Engineer: Which surface of the Immunity protein 63 domain-containing protein from Actinoplanes does this minibinder cover?

Target: MKGIAGRRLLDRLIEALAGHLPAGVRSVDTRVGTGGGLQIWAVPSTAAPGEEYGFWDVSGGDGDVILSIGQRGVWLPWGFGSWVPMPRRTRVRGAAVAALEAIHEAVREVDERWPAPDAQVAARVEGDDVLVWFESRAAERVPPLVRLPLSVFD

Starting binder: SEKEKQQKIIEKVIELIKKNPELTDEHLEAIKEVLEEKAEKLSSEQFNILAEKVLRFFLGAER

Analyst: It covers a hydrophobic patch around the target's W75, F80, W83 and M86, bordered by the charged R89, R93, E101 and E105. All structures and binding changes here are computed predictions, not measurements.

Engineer: What do K53E and E62F do to the starting binder?

Analyst: They are expected to hurt. K53, in helix 3, lies against target W75 and forms a salt bridge with target E105, which glutamate could repel. Loop residue E62 has no steady contact. The variant cannot be placed reliably, so its new contacts are unknown.

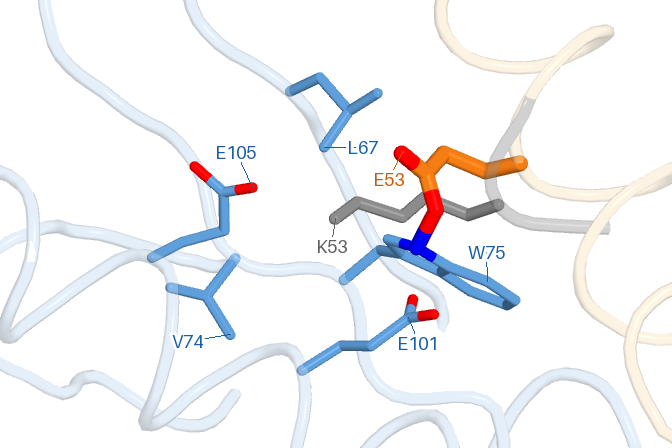
K53E near target W75, E101 and E105, with the old side chain gray, the new one orange and target residues blue. Throughout, dashed lines are the polar contacts of just the one model drawn; the discussion ignores those that don't recur across predictions.

Engineer: How about L50R with R63H?

Analyst: That variant is predicted to bind more weakly, with no dependable pose. L50 in helix 3 rests on target W75, while R63 has no lasting partner. Bringing a charge into that hydrophobic patch may be costly.

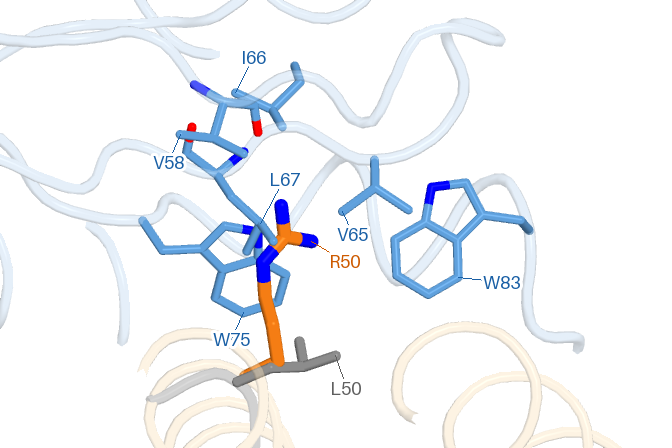
L50R, overlaid on the earlier pose, near target L67, W75 and W83.

Engineer: And E22R with K53L?

Analyst: Weaker binding is predicted, and the placement is uncertain. Binder loop residue E22 touches target P87, pairs with R89 and hydrogen-bonds to T90. Arginine there would face a like charge, and leucine at 53 cannot keep the salt bridge to target E105. Either could matter.

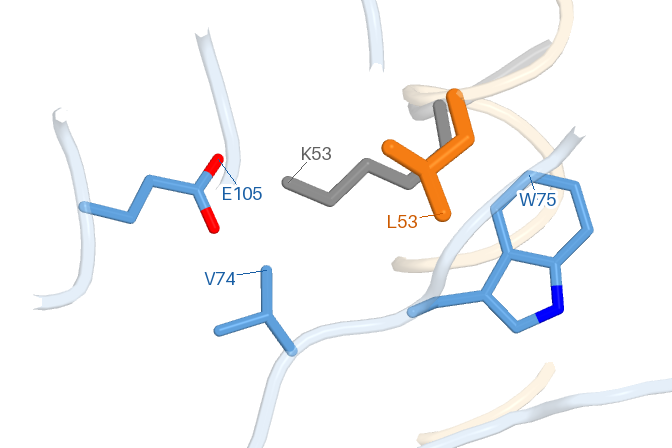
K53L, overlaid on the earlier pose, near target W75 and E105.

Engineer: What about L50F and F57S?

Analyst: The pair is expected to hurt. F57 in helix 3 nestles against target P77, M86, R91 and G94, a space serine would probably leave unfilled. Phenylalanine at 50 might also crowd target W75, but no clear pose emerges.

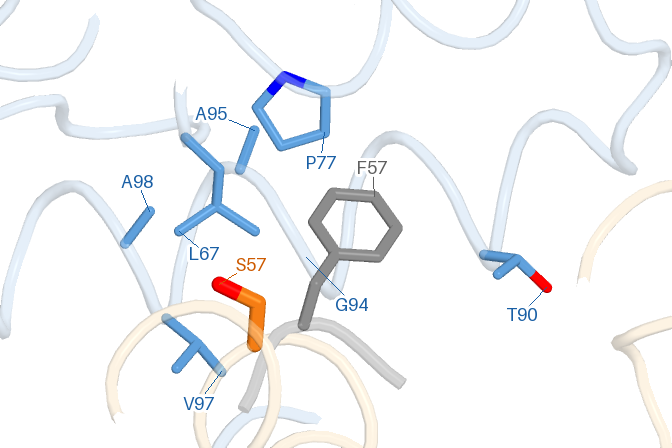
F57S near target P77, T90 and G94.

Engineer: And L42I with L50V?

Analyst: This variant is predicted to bind more weakly, in an unresolved position. Loop residue L42 makes no steady contact. Valine at 50 is shorter than leucine and less suited to a helix, so it may reach target W75 poorly.

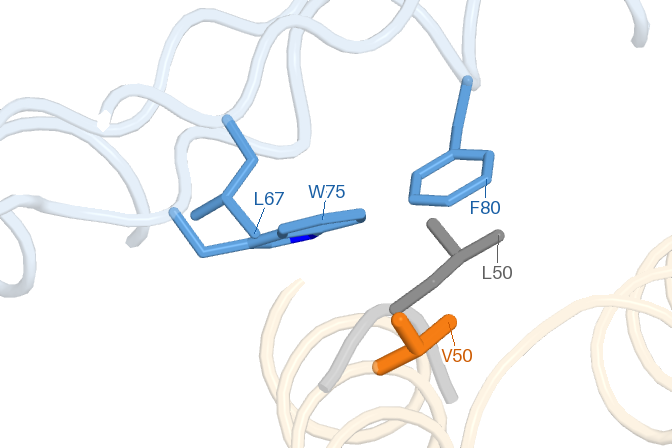
L50V near target L67, W75 and F80.

Engineer: What happens with I31W and G60F?

Analyst: They are expected to hurt. I31 in helix 2 fits against target F80 and V84, and loop residue G60 grazes target V97 and V121. Either large ring might not fit, though there is no trustworthy pose to check.

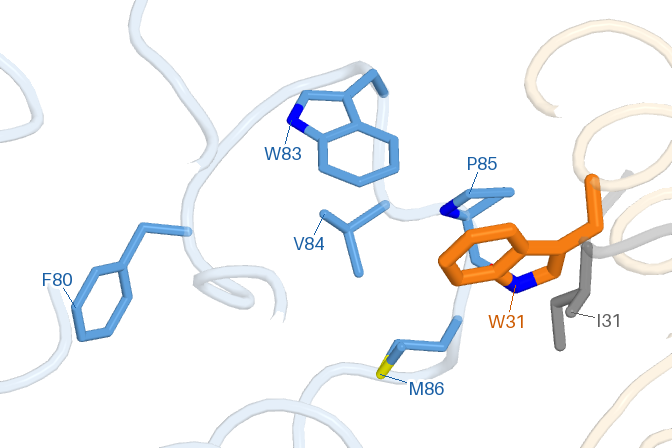
I31W near target F80, W83 and V84.

Engineer: How about I9T with A61G?

Analyst: The variant is predicted to bind more tightly and becomes the best design so far. Position 9, in helix 1, has no steady contact either way. Position 61 goes from brushing target R93 to brushing A122 and A123. The binder shifts, gaining hydrogen bonds from its N20 and E22 to target T90 and from its H27 to the target's P85 backbone, while losing some helix 2 packing on target W83 and V84. Glycine's flexibility may permit this, but neither mutation is tested alone.

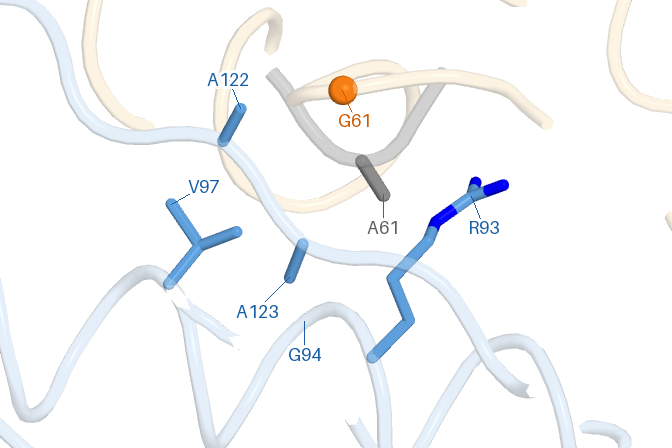
A61G near target R93, A122 and A123.

Engineer: Keeping those, what do E11D and V54A do?

Analyst: They are expected to help, and both carry forward. Neither position holds a steady contact just before or after the change. The pose moves again: binder K53 gains packing against target P77, and binder H27 loses its bond to target P85. These contacts don't clearly explain the gain.

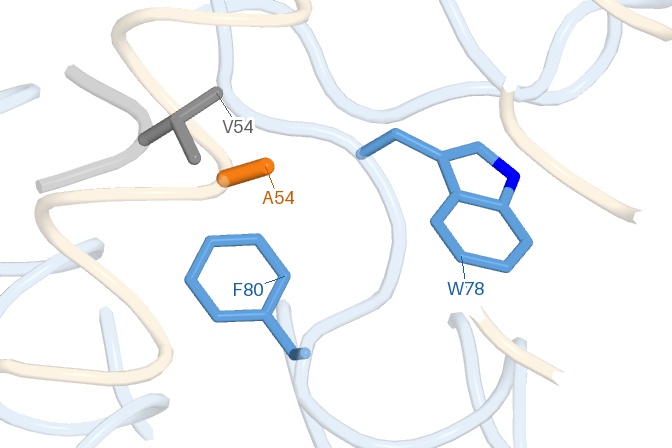
V54A near target W78 and F80.

Engineer: And G60A with G61A?

Analyst: Binding is predicted to be weaker than for the best design so far. Position 60 trades a backbone hydrogen bond to target R93 for packing against it, and A61 only skims target A122 and A123. This loop may need backbone shapes that glycine adopts more easily.

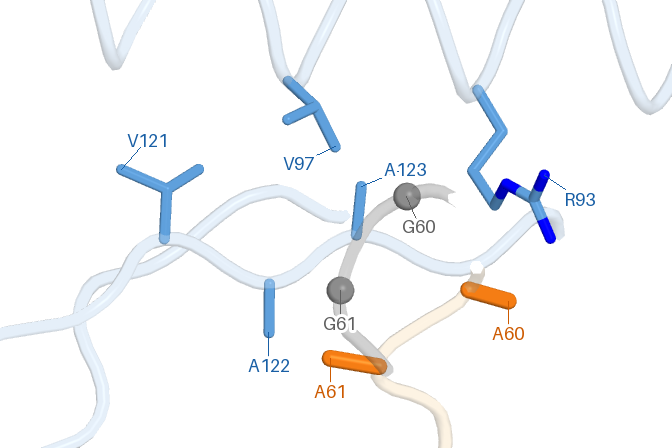
G60A and G61A near target R93, A122 and A123.

Engineer: What about E22Y and L50I?

Analyst: They are expected to hurt badly, leaving no reliable pose. Tyrosine cannot reproduce E22's salt bridge to target R89 and probably disrupts its hydrogen bonds to target T90. L50 now only brushes target W78 and W83, though isoleucine could still disturb its helix.

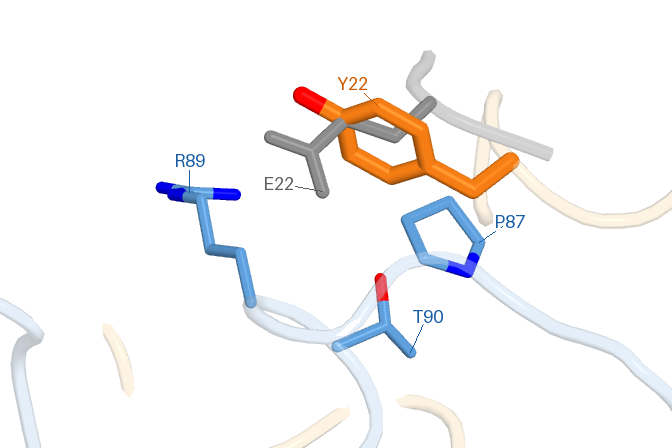
E22Y near target P87, R89 and T90.

Engineer: And E37K with E62P?

Analyst: This variant is predicted to bind far more tightly, making it the best design so far. Position 37, in helix 2, has no steady contact before or after. E62 only grazes target R93, whereas P62 rests on target Q120. Binder G60 swaps its bond to target R93 for a backbone-to-backbone hydrogen bond with A123, and binder R63 loses a salt bridge to target E135. Proline may steady the tail beside the target's strand, although E37K could contribute.

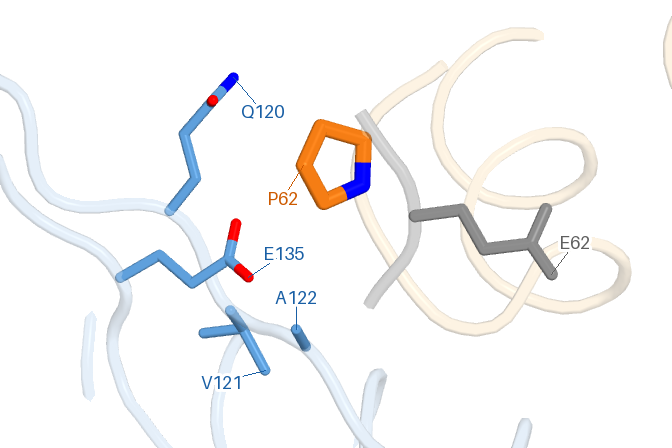
E62P near target Q120 and E135, with the old binder overlaid on the new pose.

Engineer: From that design, what do K38M and F57L do?

Analyst: Much weaker binding is predicted, with the pose in doubt. K38 in helix 2 lies on target W83 and pairs with target D64, a salt bridge methionine cannot make. Leucine may also fill less of F57's space against target F80, M86 and G94.

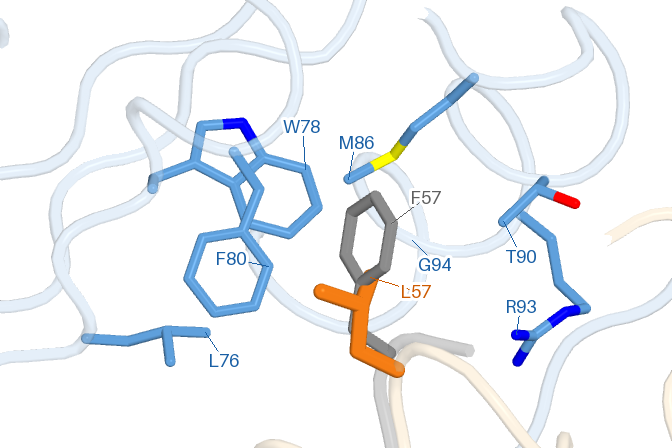
F57L near target F80, M86 and G94.

Engineer: How about Q7M and T24N?

Analyst: Predicted binding is about the same, so neither is kept. Position 7 in helix 1 and position 24 in a loop lack steady contacts in both designs. Elsewhere, binder E22 gains a bond to the target's T90 backbone, and binder H27 loses packing on target M86.

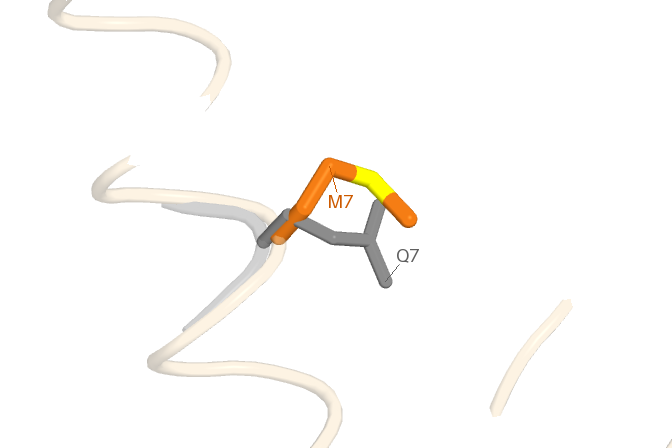
Q7M, with no target residue close enough to draw.

Engineer: And K53N with R56H?

Analyst: These are expected to hurt greatly. From helix 3, K53 reaches target W75 and E105, and R56 forms a salt bridge with target E101. The variant's placement is unclear, but shorter, largely neutral side chains probably forfeit both charge pairs.

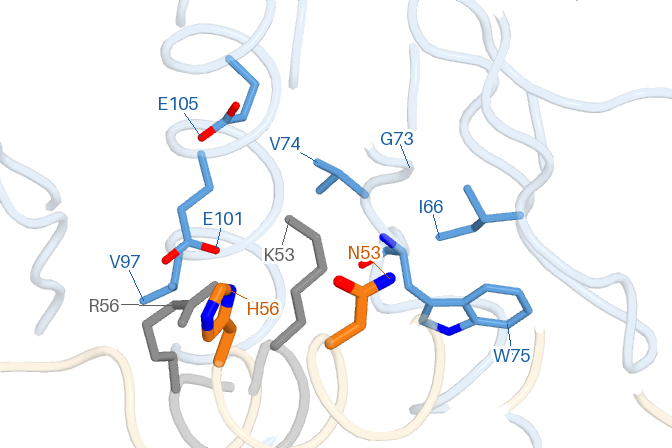
K53N and R56H near target W75, E101 and E105.

Engineer: What about E22W and G60W?

Analyst: The variant is predicted to bind far more weakly and has no convincing pose. E22 meets target P87 and T90, while G60 bonds to the target's A123 backbone. Tryptophan's bulk could disrupt either site.

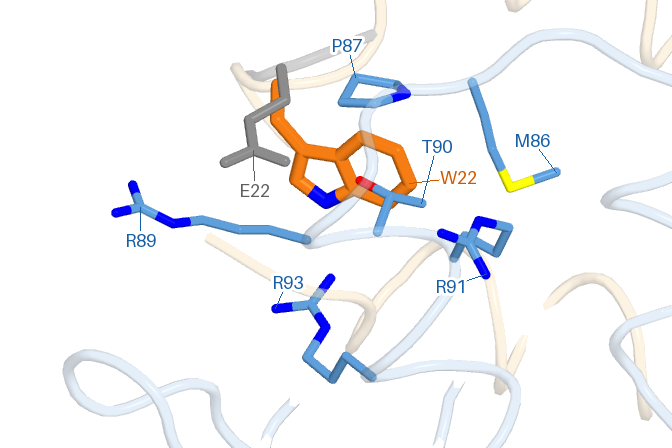
E22W, overlaid on the earlier pose, near target P87, R89 and T90.

Engineer: And R56E with G60A?

Analyst: They are expected to hurt severely. Glutamate replaces R56's attraction to target E101 with likely repulsion, and alanine may strain the loop where G60 bonds to target A123. The new contacts cannot be established.

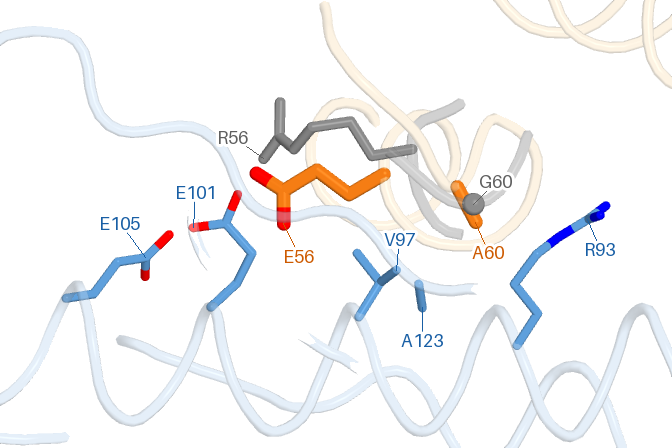
R56E and G60A near target E101 and A123.

Engineer: Which design is best overall?

Analyst: The one carrying I9T, E11D, E37K, V54A, A61G and E62P: SEKEKQQKTIDKVIELIKKNPELTDEHLEAIKEVLEKKAEKLSSEQFNILAEKALRFFLGGPR

It is predicted to bind far more tightly than the start, with a confidently modelled interface.

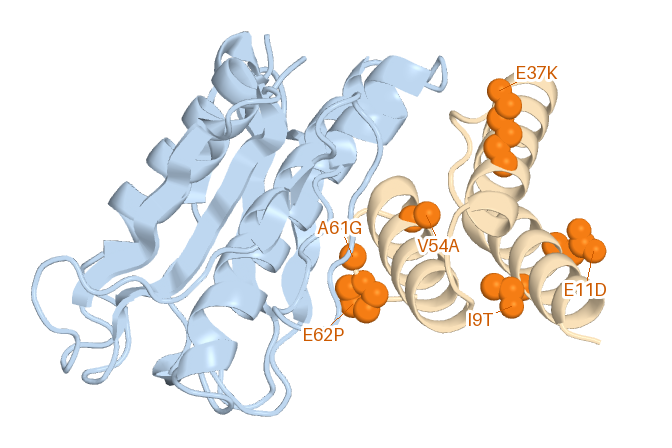
The final complex, with the target pale blue, the binder pale orange and side chains that differ from the start as orange spheres.

Engineer: So what does this target want from a binder?

Analyst: The predictions favor a hydrophobic center with matched charges around it, though paired mutations make each position's role an inference. The binder's I31, V34, L50, A54, F57 and F58 cover the target's W75, F80, W83, V84 and M86, with leucine preferred at 50 and phenylalanine at 57. Long positive side chains at binder 38, 53 and 56 meet target D64, E105 and E101, respectively, and glutamate at binder 22 suits target R89 and T90. In the binder's tail, glycines at 60 and 61 followed by proline suit the target strand from Q120 to A123.

The predictions disfavor removing or reversing those charges, shrinking binder F57, replacing L50, or adding bulk at binder positions 22, 31 and 60.